# Substitutions in a minibinder against a DUF4232 protein

The target was a DUF4232 domain-containing protein from uncultured Jatrophihabitans sp.

Target sequence: MSSAAPRSTCTNVTVRVIRGSAAQGIEFAALQFSNAGKKACELYGYPMATLRLQGKQIGTPAQPATTATSAMKLAPGGTAESRLVDYVSCQAPLSDSVRVVVPGSTIHTVRPAQLRACVLRVGKLGQPE

Starting binder sequence: SSEEAFQEVLRLLKLAAGNPALVLKIMDKYDDVLDIQYRKIMRRERASPAYQRERARERRRGQ

Modelled complex:
Amino acid sequence: MSSAAPRSTCTNVTVRVIRGSAAQGIEFAALQFSNAGKKACELYGYPMATLRLQGKQIGTPAQPATTATSAMKLAPGGTAESRLVDYVSCQAPLSDSVRVVVPGSTIHTVRPAQLRACVLRVGKLGQPE
Amino acid sequence: SSEEAFQEVLRLLKLAAGNPALVLKIMDKYDDVLDIQYRKIMRRERASPAYQRERARERRRGQ
């Protein structure tokens, strides 16, 4: 008998996208999730990230980079980070924004981001850099 | 060195260009090398004056 994957208990989450510099065809960005609530909470799973241009989705949602379990407990004010990586191997359009879904949750937001969706991957949750 | 490892991954990715399945396998196999590069870039970004100014504005607004 297998148990269901835990659902995230964080209900008040602030999302930030930090675009790092590209390195020789590899694009990097950080997705940050901060517990804006008054109590500790947990995030489970990988975020969903879908690039957009002029109000339309471009490409498919970013896929998890690994099969590892992704989970992190956050104190009030605590922050979890997921790495976004893309190898620009195609002529995909450059986005103006990204729709981000908080791991294991229906909470979402759209944030400015200039990225291409060639082979876009999201990493497991970890401490911010 | 971590830079040499990253350059080797880039060489492999260039050879695999045009084959998306192989690109994905390379990125998955060398995820640790990509992670080291990511951490270098994000540390540099967090140290930048632009980032520090934006963080300071956010803290003031949060009060």

All structures and effects on binding described here were computed predictions, not laboratory measurements.

## 1. I41V/E45K

In helix 2 of the starting binder, the initial reference, Ile41 rested on target Gly20 and Phe28, and Glu45 on target Ile18. Together, I41V/E45K pushed predicted binding upward, and this mutant became the reference.

Both new residues kept those contacts. Val41 also reached target Ser21, while Lys45 donated a hydrogen bond to the backbone of target Arg19, as a carboxylate cannot. Either substitution might have supplied the gain.

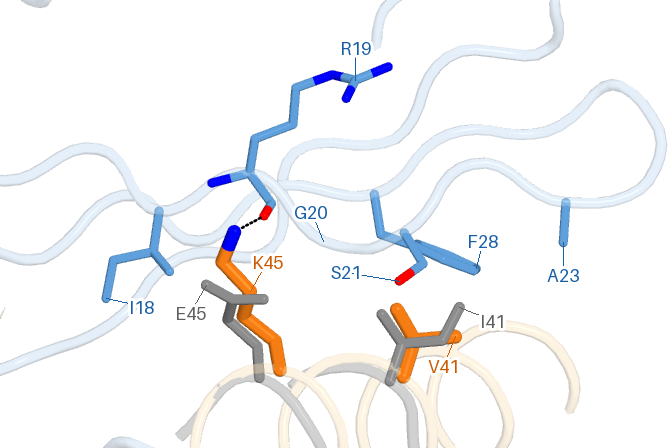
I41V/E45K near target Ile18, Arg19, Gly20, Ser21 and Phe28, with old side chains gray, new ones orange and target residues blue. These views use one predicted model apiece and draw its polar contacts as dashes; the discussion ignores those that don't recur across predictions.

## 2. R46Y

Binder Arg46, in helix 2, formed a salt bridge with target Glu81 and a hydrogen bond to the backbone of target Glu129. For R46Y, the prediction was improved binding, and the substitution was kept.

Tyr46 lay against target Ile18, Glu81 and Glu129 and hydrogen-bonded to Gln32 and Glu81. A ring tipped with a hydroxyl probably suited this partly nonpolar, partly polar patch.

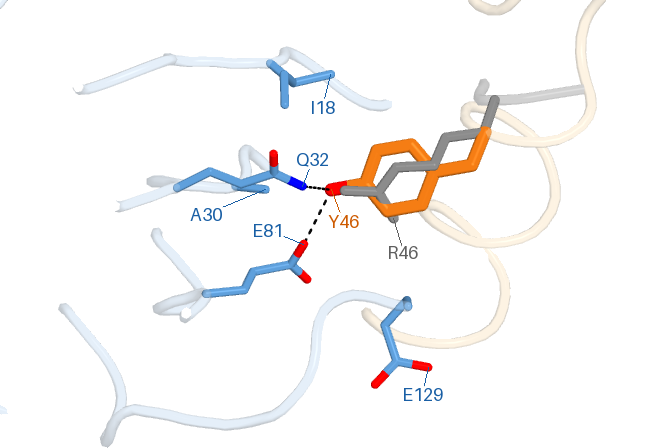
R46Y among target Ile18, Gln32, Glu81 and Glu129.

## 3. R43P

R43P replaced a helix 2 arginine that formed a salt bridge with target Glu129. Relative to the reference, modelled affinity was lowered, and Arg43 stayed.

Pro43 touched target Ile18 as the binder shifted, rearranging contacts as far away as helix 1. Proline lacks the amide hydrogen that a helix needs, so distortion may have compounded the loss of the salt bridge.

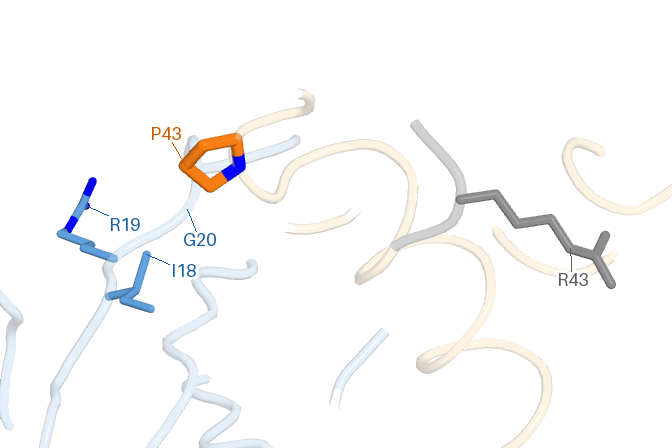
R43P near target Ile18, Arg19 and Gly20, with the old binder overlaid on the new pose.

## 4. K45Y

Binder Lys45 touched target Ile18 and hydrogen-bonded to the Arg19 backbone. K45Y was predicted to bind worse than the reference and was discarded.

Tyr45 still met Ile18 but lost the hydrogen bond, suggesting that this polar link to the target strand mattered more than added bulk.

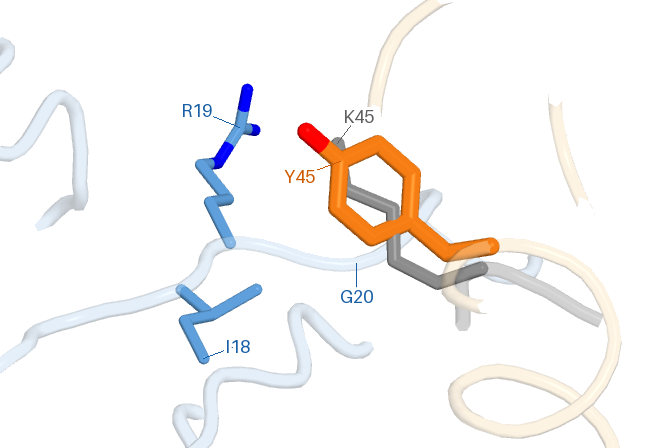
K45Y beside target Ile18, Arg19 and Gly20.

## 5. F6Y

Phe6, in binder helix 1, nestled against target Ala23, Ile26 and Phe28. Computed affinity after F6Y was essentially unchanged, so Phe6 remained.

Tyr6 kept Ala23 and Phe28 but no longer met Ile26. Either ring apparently sufficed, and the hydroxyl brought no evident benefit.

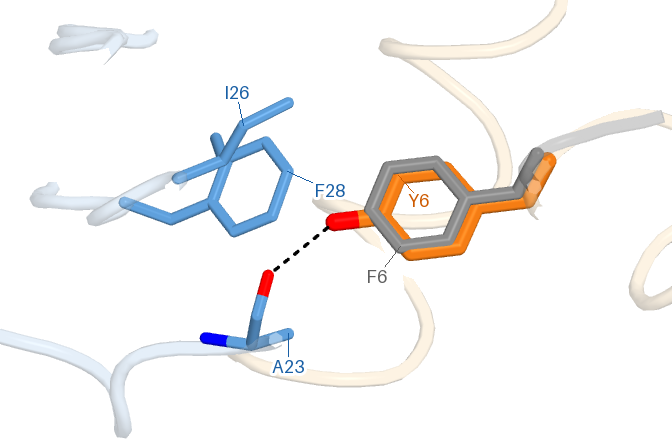
F6Y against target Ala23, Ile26 and Phe28.

## 6. L34A

Leu34, in binder helix 2, only grazed target Phe28 and Arg83. The L34A mutant was predicted to bind about as well as the reference and was not retained.

Ala34 made similarly faint contact with these residues and target Tyr87. The larger side chain had probably contributed little.

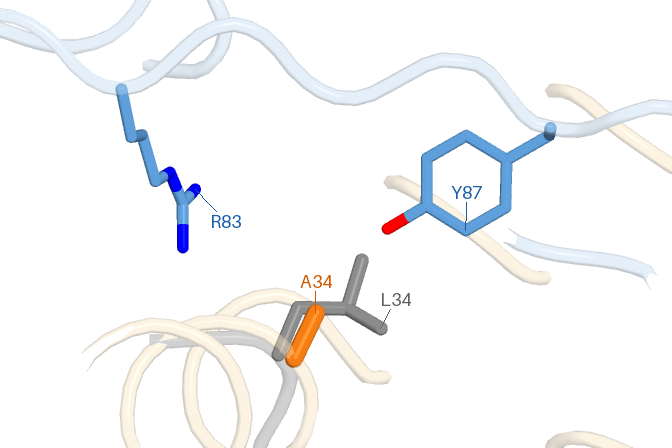
L34A near target Arg83 and Tyr87.

## 7. L24F/Y51R

Binder Leu24, in helix 2, lay against target Val119 and Arg121, while Tyr51, in helix 3, covered target Ile18. L24F/Y51R pushed predicted binding sharply downward, and neither substitution was kept.

Phe24 had the same partners as leucine, but Arg51 found no stable contact, and binder Leu13 and Met27 lost interactions with target Tyr87. Removing a ring from Ile18, crowding at position 24, or both could have been responsible.

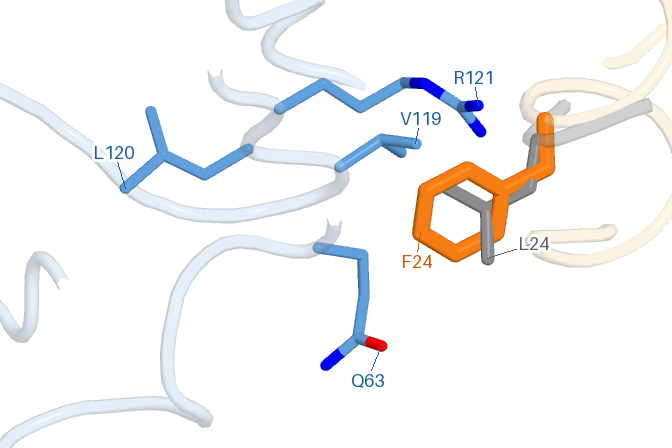
L24F near target Gln63, Val119, Leu120 and Arg121.

## 8. R39K

Arg39, in binder helix 2, leaned on target Glu129 and formed a salt bridge with it. For R39K, the prediction was stronger binding, making this mutant the reference.

Lys39 still touched Glu129, though without the salt bridge. Binder Met42 exchanged target Glu129 for Gly20, and binder Met27 lost target Tyr87. These contacts did not readily explain the gain.

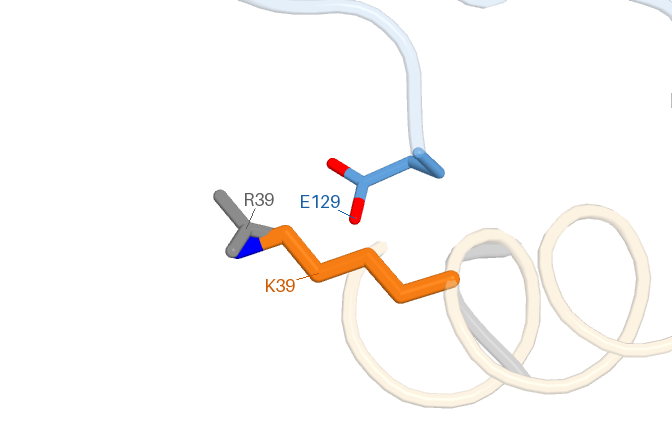
R39K beside target Glu129.

## 9. D31E

D31E lengthened a helix 2 side chain that formed a salt bridge with target Arg83. Expected affinity was neither clearly raised nor lowered, and Asp31 stayed.

Glu31 preserved the bridge and added packing against target Thr66 and Arg83. Negative charge seemed to matter more than reach.

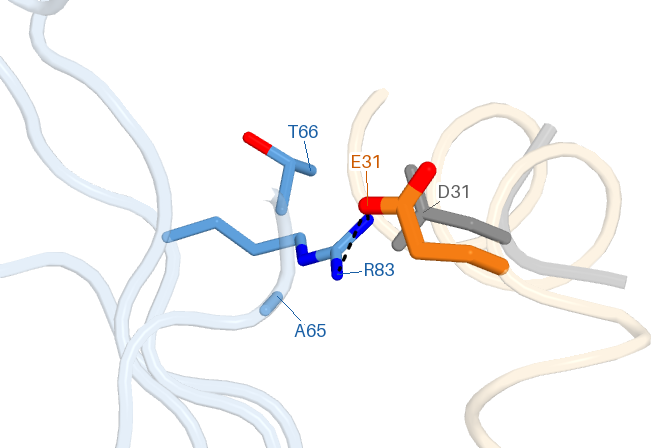
D31E near target Ala65, Thr66 and Arg83.

## 10. E58L

In the reference, Glu58 of binder helix 3 merely brushed target Arg16. E58L was predicted to bind about the same and was set aside.

Leu58 had no lasting contact with the target. The starting design's salt bridge here had already faded, so there was probably little to lose.

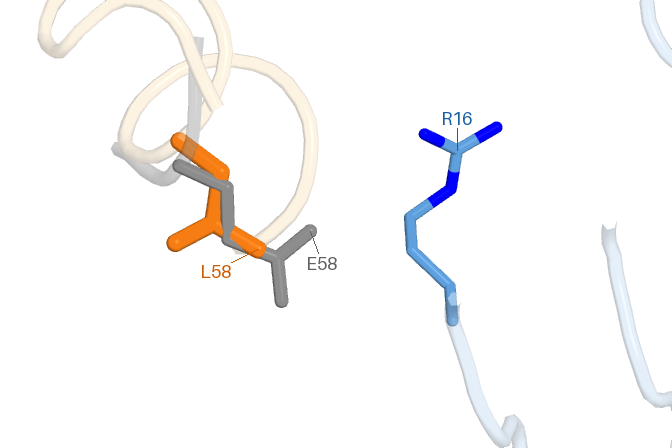
E58L with target Arg16.

## 11. K14Q

Lys14, in binder helix 1, was linked to target Tyr87 by a backbone hydrogen bond. Modelled affinity after K14Q was about unchanged, and the reference stood.

Gln14 lacked that bond and only skimmed target Gln24, which suggested that the bond was dispensable.

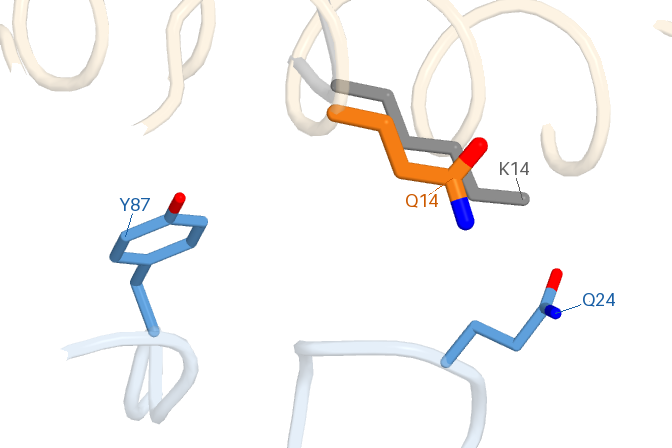
K14Q with target Gln24 and Tyr87.

## 12. L34I

Binder Leu34 now lay in marginal contact with target Ile26, Phe28 and Arg83. The L34I mutant was expected to bind about equally well, so leucine was retained.

Ile34 settled against target Phe28 and Val85. Since neither this closer packing nor alanine had made a difference, the position appeared tolerant of nonpolar size and shape.

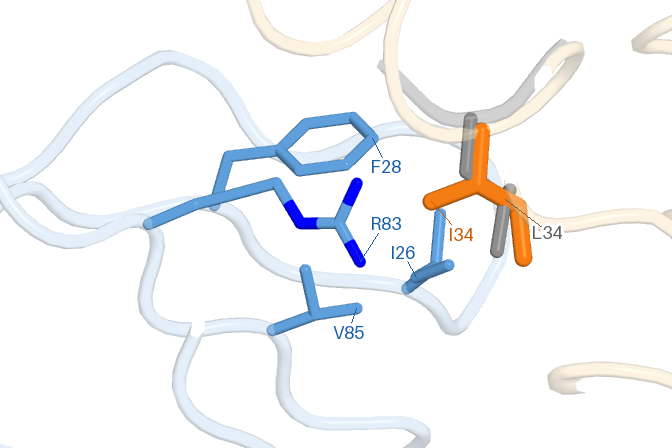
L34I among target Ile26, Phe28, Arg83 and Val85.

## 13. D35P

Asp35, midway along binder helix 2, formed a salt bridge with target Arg83. D35P drove predicted binding steeply downward and was rejected.

The mutant could not be placed reliably on the target, leaving its contacts unknown. Proline removed the charge and may also have bent the main binding helix.

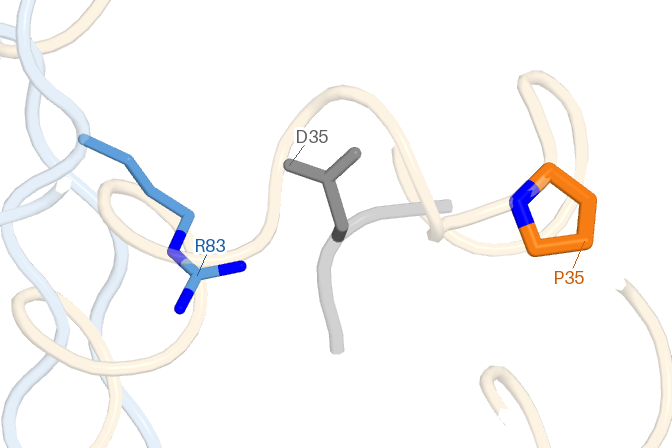
D35P near target Arg83, with the mutant overlaid on the earlier design's pose.

## 14. L24A

Binder Leu24 still rested on target Val119 and Arg121. For L24A, the prediction was improved binding, and this mutant became the reference.

Ala24 scarcely reached either residue, so added contact at this position could not explain the gain. A smaller side chain may have let the helix sit more comfortably, an idea compatible with the loss in the double mutant containing Phe24.

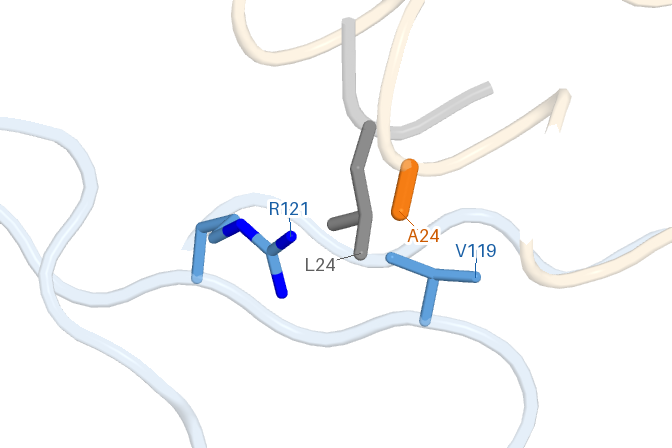
L24A opposite target Val119 and Arg121.

## 15. K45E/Y46F

K45E/Y46F altered neighboring binder residues that both touched target Ile18. Lys45 also hydrogen-bonded to the target's Arg19 backbone, and Tyr46 to its Gln32 and Glu81. Relative to the reference, computed affinity was lowered, and the pair was dropped.

Glu45 and Phe46 preserved the packing but none of these hydrogen bonds. Their loss was the likely cause, although the cost could not be divided between the substitutions.

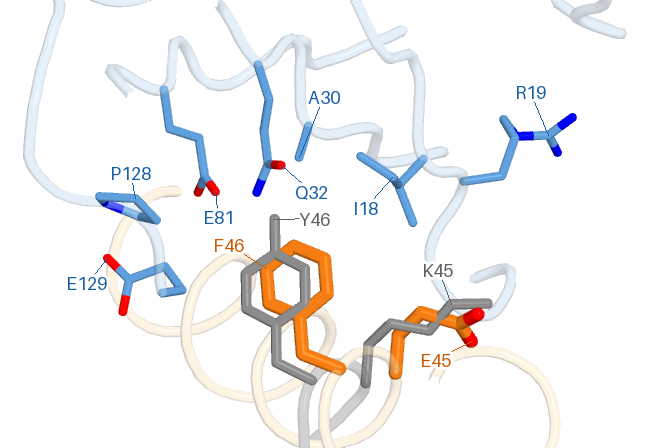
K45E/Y46F among target Ile18, Arg19, Gln32, Glu81 and Glu129.

## 16. K39D

Binder Lys39 lay against target Glu129. K39D was predicted to bind worse than the reference, and lysine stayed.

Asp39 brought a negative charge close to Glu129, and binder Tyr38 lost its contact with that residue. Repulsion, which neither arginine nor lysine would suffer, was a plausible cause.

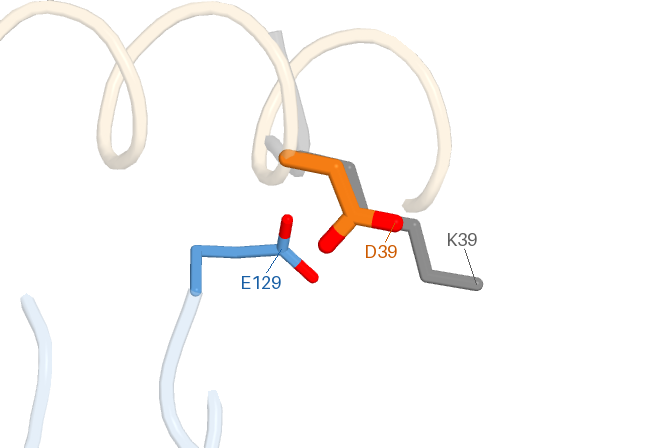
K39D beside target Glu129.

## What the predictions favored

The best design was mutant 14, which carried L24A/R39K/I41V/E45K/R46Y. It was predicted to bind far better than the starting binder, through a confidently modelled interface.

Final binder sequence: SSEEAFQEVLRLLKLAAGNPALVAKIMDKYDDVLDIQYKKVMRRKYASPAYQRERARERRRGQ

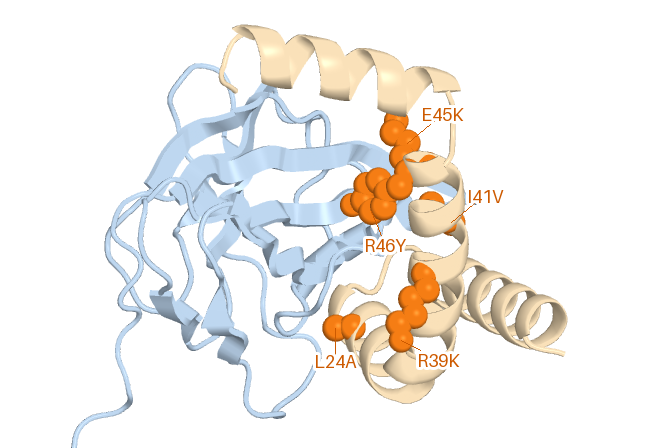
The whole final complex, with the target pale blue, the binder pale orange and side chains that differ from the start shown as orange spheres.

The predictions favored an unbroken helix 2 lying on the target's strands. The clearest preferences were tyrosine at binder position 46, combining packing with hydrogen bonds to target Gln32 and Glu81, and lysine at 45, reaching the target's Arg19 backbone. Lysine was the best residue tried at 39, beside target Glu129, and alanine surpassed leucine at 24. Valine at 41 was never tested alone.

Opposite charges paired binder Asp31 and Asp35 with target Arg83, binder Asp28 with target Arg121, and binder Arg43 with target Glu129. The binder's nonpolar Phe6, Leu10, Leu13, Val23 and Met27 covered a target surface including Ile26, Phe28, Val85, Tyr87 and Val119. Binder Tyr38 and Tyr51 laid rings on target Phe28 and Ile18, respectively. Most of these roles were inferred from the modelled structure alone.

Binder positions 6, 14, 31, 34 and 58 tolerated the substitutions tried, without gain. The predictions disfavored proline within helix 2, an acidic residue at 39, removal of the hydrogen bonds at 45 and 46, and phenylalanine at 24 combined with arginine at 51.